The target is a C2H2-type domain-containing protein from Microbacteriaceae.

Target sequence: MADPLADFLSGDPQRIWQASWDIIGTRDKNVLEHLRPALPAIERATANIELGGMIFSNRDALVHALDKVQNYRAWKCWCDDYRRLLAFDPTREEERGHVRMLTQDRSGWPVTYECECTICGREFHVDEGEHHARWWQWTPR

Starting binder: GVEEYLGMTADELYNFVTARAPHLSPRQRKVLRDLLDELKNGASSNTLIAKFEEFERENPDDEDVVDIVGQPIFYQIRKRRQ

The two are predicted to dock like this:
């Protein structure tokens, strides 16, 4: 992630989309703190840009990224993001060391998971859905 | 800063917050007291975070008070898991 602020201000849908996903996934507090005062400029620069997407729009990724920046607090756990976004695959989060998988139930619909945050110990129930792409709804237990 | 709060007991933190936020209602003070009692008694991360979110909902316009309480709560949660 070279310079997410420049990407957000670029007017380029591809750069804005990539920056949005980089911010959704980041745990770099300095990046988030740097972006927060620029939120009004980012909102102005992106308001009229066609970002594309059909059912799961690329603007949804932007909105989630900016919400993360706005709501970031240095003392909050990173896992607070899980309940705010549909973007977090629990198996990928386990691979990254962010959660510990407690259970998986792939025997029915929807596929479900139980996860524990490795940082703070908060537990989540996760429902996996699919509508042309997979999404995950995390609910604190 | 944040380091000032890390050495406080739950009772000290309650007194510190209520002295800085005398406008807290009796209901808000009770939610704060309950949260800090759970911290003192070694409540689980789920319990502490849920109680903190209740306090946050009871104090929607007072980010400074929320920060003063949130910092030591989340520090203790993280420290317990090291």
């Amino acid at each position: 992630m070279a310079d997410p602020l420049a990407d957000f201000l670029s007017g380029d849908p591809q750069r804005i989309w990539q920056a949005s996903w980089d911010i959704i996934g980041t745990r770099d507090k300095n990046v988030l703190e740097h972006l927060r005062p620029a939120l009004p400029a980012i909102e102005r620069a992106t308001a009229n840009i066609e970002l594309g997407g059909m059912i799961f729009s690329n603007r949804d990724a932007l909105v989630h990224a900016l919400d993360k920046v706005q709501n970031y607090r240095a003392w909050k756990c990173w896992c607070d993001d899980y309940r705010r976004l549909l973007a977090f695959d629990p198996t990928r989060e386990e691979e990254r060391g962010h959660v510990r998988m407690l259970t998986q139930d792939r025997s029915g619909w929807p596929v479900t998971y139980e996860c524990e945050c490795t940082i703070c110990g908060r537990e989540f129930h996760v429902d996996e859905g699919e509508h042309h792409a997979r999404w995950w709804q995390w609910t604190p237990r | 800063g944040v380091e000032e709060y890390l050495g406080m007991t739950a009772d000290e933190l309650y007194n510190f917050v209520t002295a800085r936020a005398p406008h807290l209602s009796p209901r808000q003070r009770k939610v704060l007291r309950d949260l800090l009692d759970e911290l003192k008694n070694g409540a689980s991360s789920n319990t502490l975070i849920a109680k903190f979110e209740e306090f946050e909902r009871e104090n929607p316009d007072d980010e400074d008070v929320v920060d003063i309480v949130g910092q030591p709560i989340f520090y203790q949660i993280r420290k317990r898991r090291q």

The structures and binding effects described here may be plausible, but all are computed and none is measured.

## Mutant 1

The starting binder is the first template, meaning the best design so far. What happens when its helix 4 receives Q71R and R78L?

Predicted binding is weaker. In the template, Q71 rests on target W75, while R78 hydrogen-bonds to the target backbone at W75 and K76 and lies against I119. The mutant cannot be placed reliably on the target. Leucine's side chain cannot make those bonds, but either edit could be responsible.

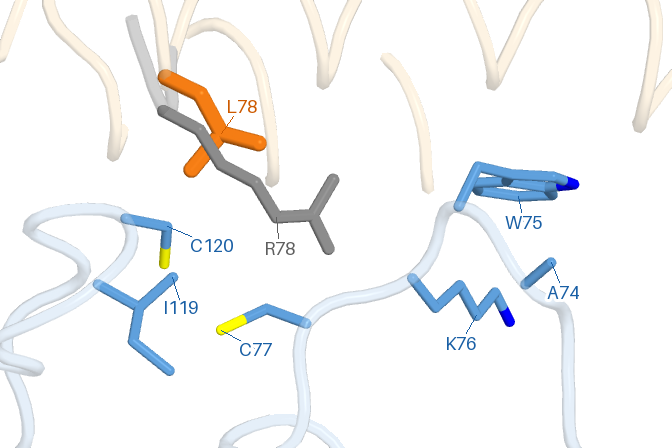
R78L near target W75, K76 and I119, with the old side chain gray, the new one orange and target residues blue. Dashes in these pictures mark polar contacts in a single prediction; only those that persist from model to model count as bonds in the text.

## Mutant 2

How do G70L and R81K, both in helix 4, affect the binder?

The modelled interaction gets weaker, with no dependable pose. Binder G70 grazes target W75, so leucine may crowd that ring. Binder R81 forms a salt bridge with target E116 and touches C120 and G121, an arrangement that the shorter lysine may not reproduce.

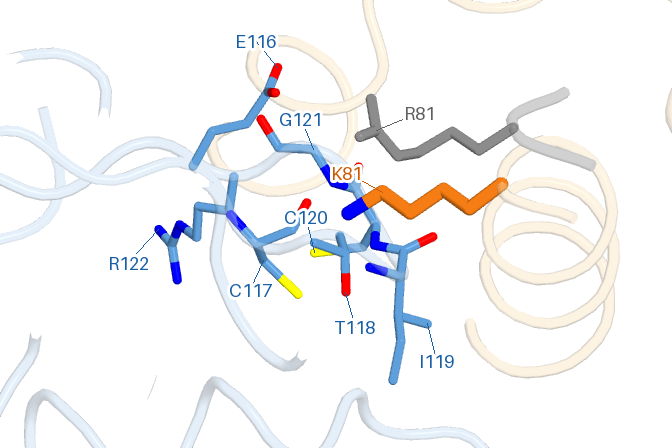
R81K overlaid on the template's pose, beside target E116, C120 and G121.

## Mutant 3

What follows from shortening two acidic side chains with E53D and E63D?

Binding is predicted to weaken, and the binder's placement becomes uncertain. Its E53, in helix 3, forms salt bridges with target R83 and R122, while its E63, in helix 4, only brushes target R73. Aspartate keeps the charge but may lack the reach at either site.

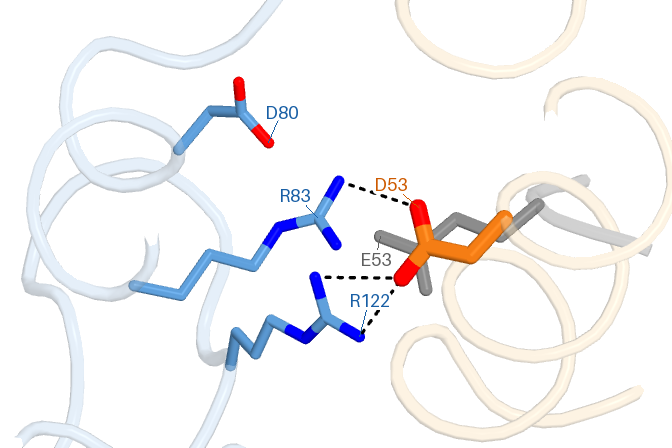
E53D with target D80, R83 and R122.

## Mutant 4

G70S and F74Y each add a hydroxyl to helix 4. What is the effect?

The pair gives weaker predicted binding. Binder F74 lies against target W75 and C77, and binder G70 sits beside the same tryptophan. Added atoms might crowd this patch, but without a trustworthy pose or separate edits the cause stays open.

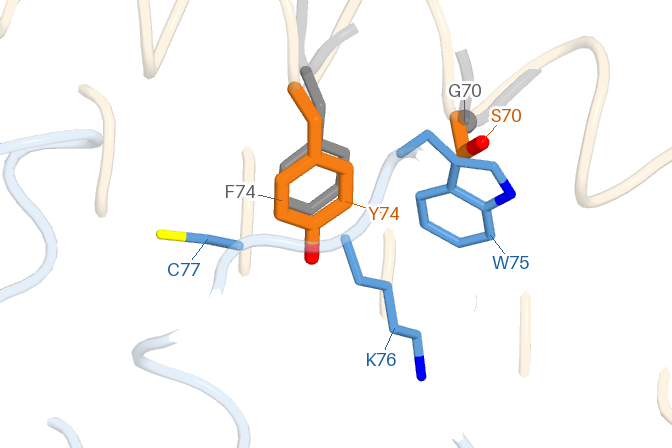
F74Y and G70S overlaid on the template's pose, near target W75, K76 and C77.

## Mutant 5

What if E53S removes a negative charge from helix 3 while Q71D adds one to helix 4?

The modelled interaction weakens, and no clear binding position emerges. Serine cannot maintain the salt bridges to target R83 and R122, and aspartate may be a poor neighbor for target W75. Either could contribute.

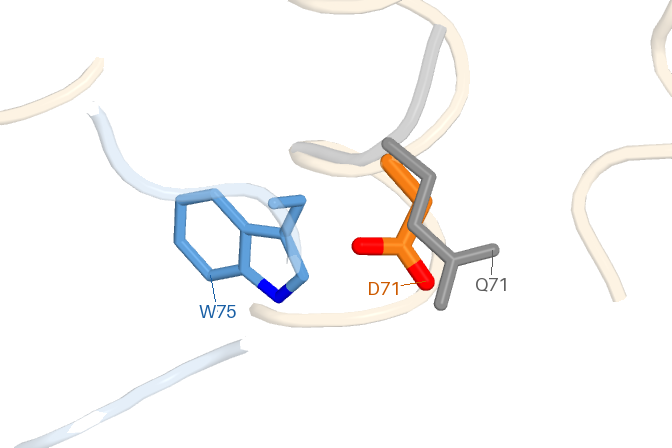
Q71D overlaid on the template's pose, next to target W75.

## Mutant 6

How does the binder fare with I49R in helix 3 and D67Q in helix 4?

Its predicted binding is weaker, and its pose is unresolved. Binder I49 sits against target C120 and R122, where another arginine could be repelled. Binder D67 pairs with target R73 and hydrogen-bonds to W75; neutral glutamine would give up the charge pairing.

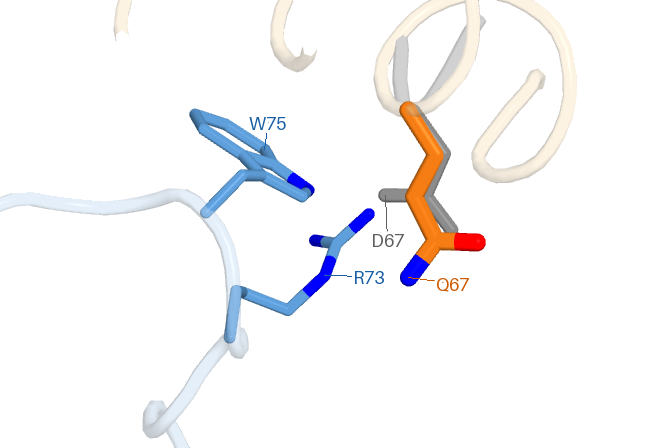
D67Q overlaid on the template's pose, with target R73 and W75.

## Mutant 7

What does D62E, in a binder loop, do?

It weakens the modelled interaction and leaves the placement in doubt. Binder D62 has no lasting contact with the target, so the contacts do not explain this result.

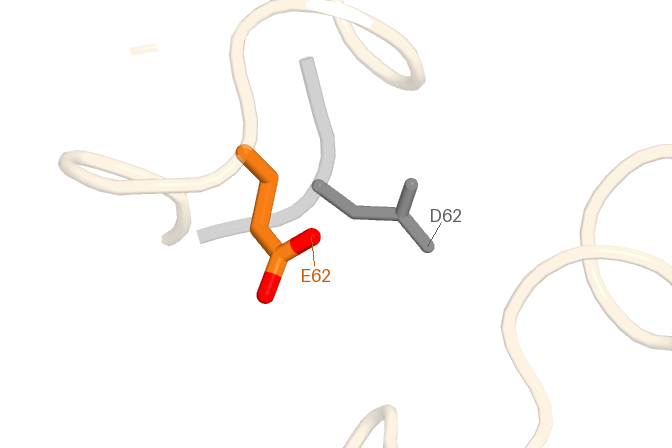
D62E, with no target residue near enough to draw.

## Mutant 8

What comes of reversing a charge in helix 3 with E53K?

Predicted binding gets weaker. Binder E53 lies near the like-charged target D80, which lysine might suit, but it also pairs with target R83 and R122. Those two attractions probably matter more, though there is no reliable mutant pose to check.

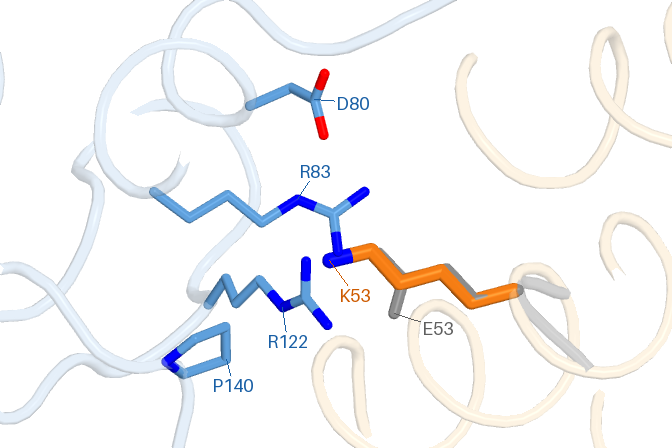
E53K overlaid on the template's pose, among target D80, R83 and R122.

## Mutant 9

How do E56G in helix 3 and Q71T in helix 4 work out?

The result is a weaker modelled interaction with no settled pose. Glycine removes the side chain that pairs with target K76 and may loosen the helix. Threonine, short and branched, may fit target W75 less well than glutamine. Their effects cannot be separated.

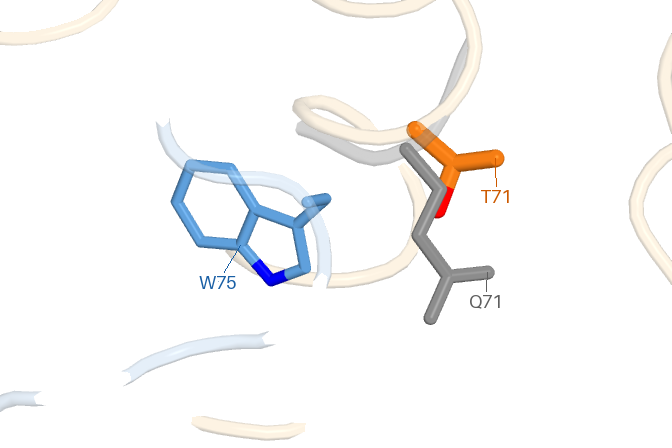
Q71T overlaid on the template's pose, beside target W75.

## Mutant 10

What happens when helix 4 carries E63Q and F74Y?

Predicted binding is stronger, and both edits enter the template. Binder Q63 rests against target R73, which the glutamate only skimmed. Binder Y74 keeps the ring contacts with target W75 and C77 and adds K76. Fuller packing may explain the gain, but neither edit can take the credit alone, and F74Y also appears in the weaker mutant 4.

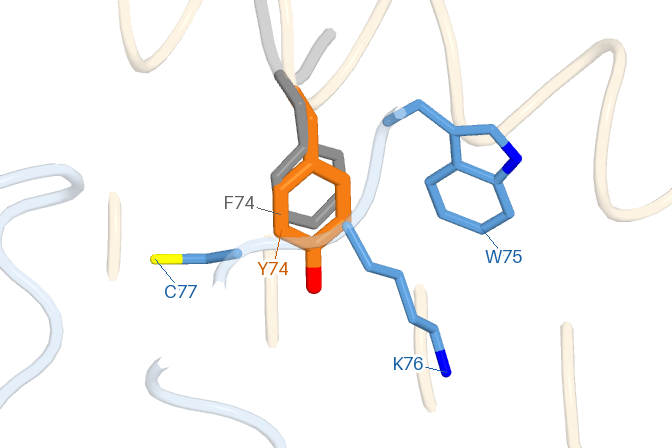
F74Y with target W75, K76 and C77.

## Mutant 11

G70A adds a methyl group to helix 4. How does the template respond?

The modelled interaction gets much weaker. Alanine makes fuller contact with target W75 than glycine does, but binder V66 loses that tryptophan, and binder Y74 loses target K76 and C77. The methyl seems to act as a wedge, consistent with the weaker mutants carrying leucine or serine here.

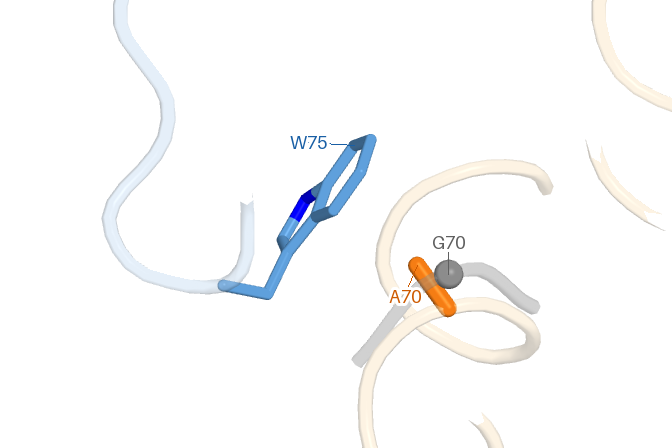
G70A beside target W75.

## Mutant 12

What is the effect of I77E in helix 4?

Predicted binding is far weaker, and no convincing pose remains. Binder I77 lies against target C120. Glutamate probably spoils this nonpolar contact, since moving a charge out of water is costly.

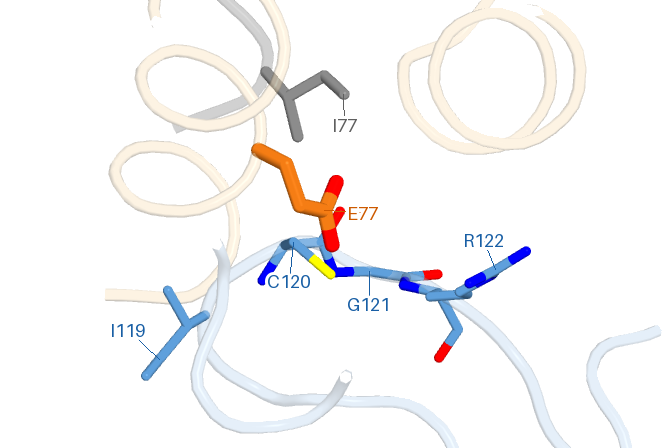
I77E overlaid on the template's pose, near target I119, C120 and R122.

## Mutant 13

What if F52M replaces a ring in helix 3 with a flexible chain?

The modelled interaction gets stronger, so the template gains M52. Phenylalanine presses against target W75, whereas methionine hardly meets it. Elsewhere, binder R81 gains a hydrogen bond to the backbone of target C117. Less bulk beside the tryptophan may let the binder settle more favorably.

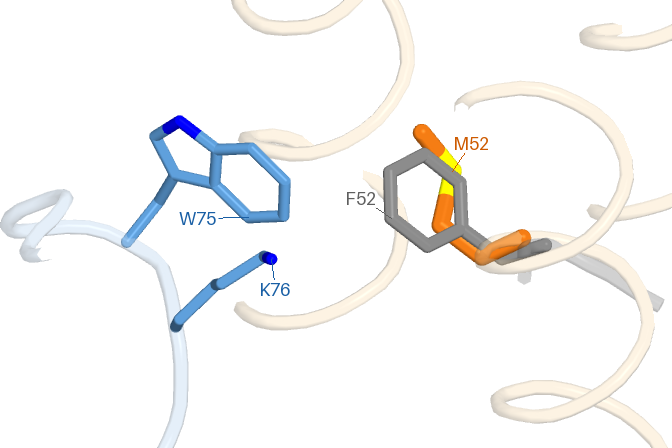
F52M near target W75 and K76.

## Mutant 14

How does R81H, toward the end of helix 4, change things?

It makes predicted binding much weaker. Histidine touches target E116 and T118 through G121 and keeps the backbone bond to C117, but loses the salt bridge to E116 and the backbone bond to I119. Binder N46 gains a hydrogen bond to target R122, while binder E53 loses its salt bridge there. The lost charge pairs may outweigh the new contacts.

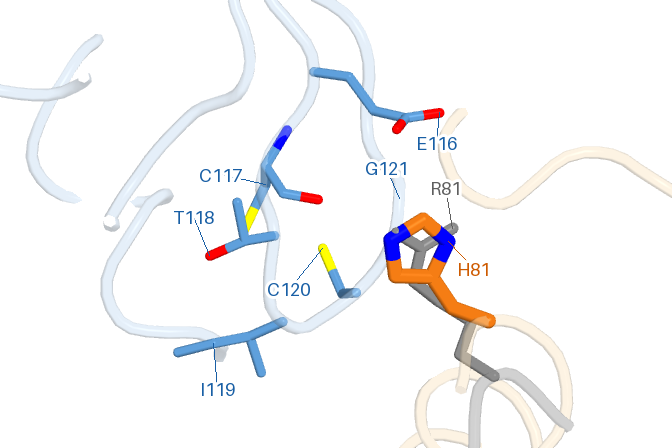
R81H alongside target E116 through G121.

## Mutant 15

What happens when R81H is combined with Y74F?

Predicted binding is weaker than the template's, though the drop is smaller than with R81H alone. Histidine makes the same contacts as before. Binder F74 touches target W75 and C77 instead of W75 and K76, and binder D67 loses its hold on target W75. Tyrosine therefore does not appear preferable in every setting.

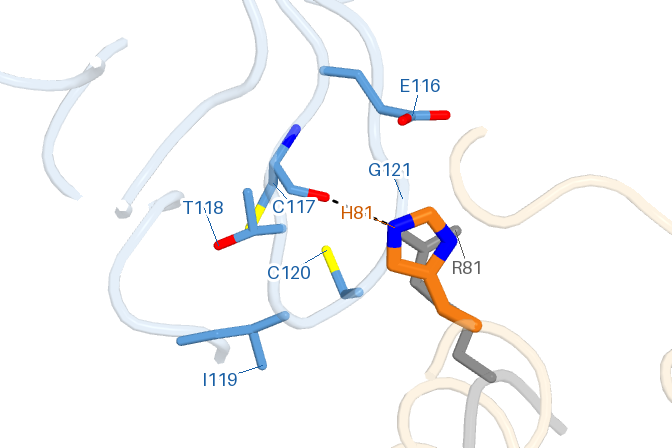
R81H in this mutant, with target E116, C117 and I119.

## Mutant 16

What happens when R81H is combined with P72T, also in helix 4?

The modelled interaction becomes stronger, and the template takes both edits. Histidine's contacts match those in mutant 14, so losing the salt bridge to target E116 need not be decisive. Binder N46 gains contact with target R122, and binder D67 loses its packing against target W75.

Only P72T separates this design from mutant 14, yet neither proline nor threonine steadily touches the target. Its benefit is presumably indirect: proline disrupts helical hydrogen bonding, and replacing it may help the helix position H81.

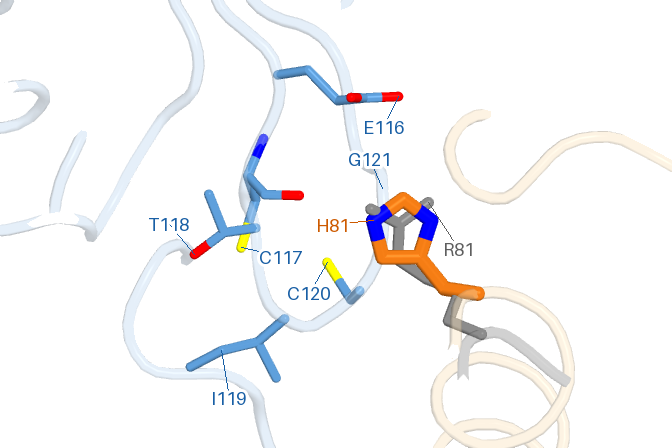
R81H next to target E116, T118 and C120.

## Mutant 17

What does S45D do in helix 3?

Predicted binding weakens, and the template stays unchanged. Serine hydrogen-bonds to the backbone of target C120 and touches G121, whereas aspartate merely grazes target R122. The binder shifts, and its N46 trades a backbone bond to target E123 for bonds to R122 and the R141 backbone. A small hydroxyl seems to suit this close approach better than a carboxylate.

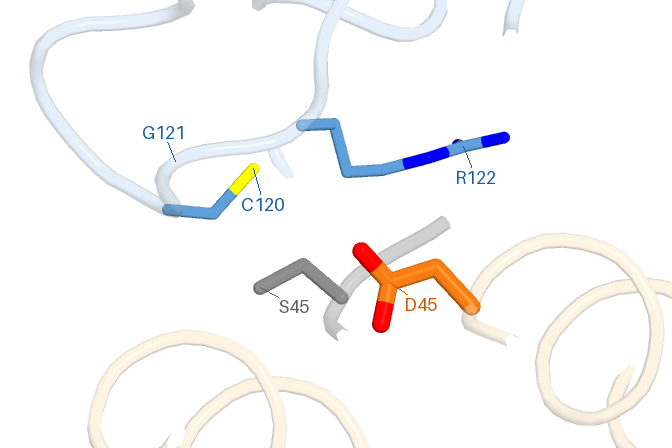
S45D near target C120, G121 and R122.

## What the predictions favor

The best design is mutant 16, which carries F52M, E63Q, P72T, F74Y and R81H. Its predicted binding is much stronger than the starting binder's.

Final sequence: GVEEYLGMTADELYNFVTARAPHLSPRQRKVLRDLLDELKNGASSNTLIAKMEEFERENPDDQDVVDIVGQTIYYQIRKRHQ

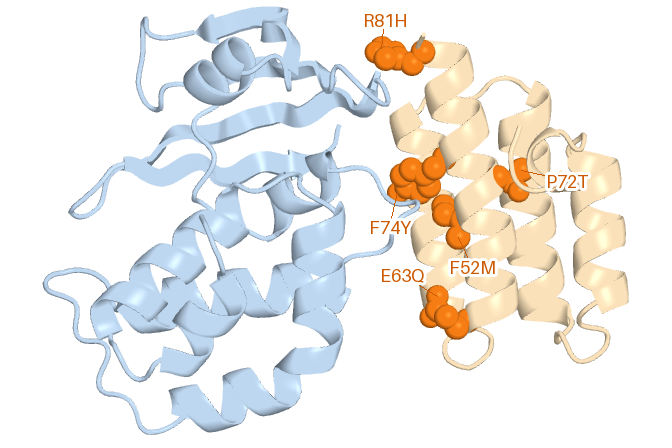
The final complex, with the target pale blue, the binder pale orange and side chains that differ from the start as orange spheres.

Around target W75, the predictions favor packing from binder V66, Q71 and an aromatic ring at 74, with hydrogen bonds from D67 and R78. They also favor leaving room, with glycine at binder position 70 and methionine at 52.

Along target E116 to E123, they favor nonpolar binder residues at 49 and 77, and small polar ones at 45 and 46 that bond to the target backbone. Histidine at binder position 81 is favored only alongside P72T; with proline retained, arginine does better. Binder glutamates complement the target's positive charges, with E53 facing R83 and R122, and E56 facing K76.

The clearest things to avoid in the binder are added bulk at 70, a negative charge at 45 or 77, a positive charge at 53, and the unexplained D62E. Preferences drawn only from contacts or paired edits are less certain.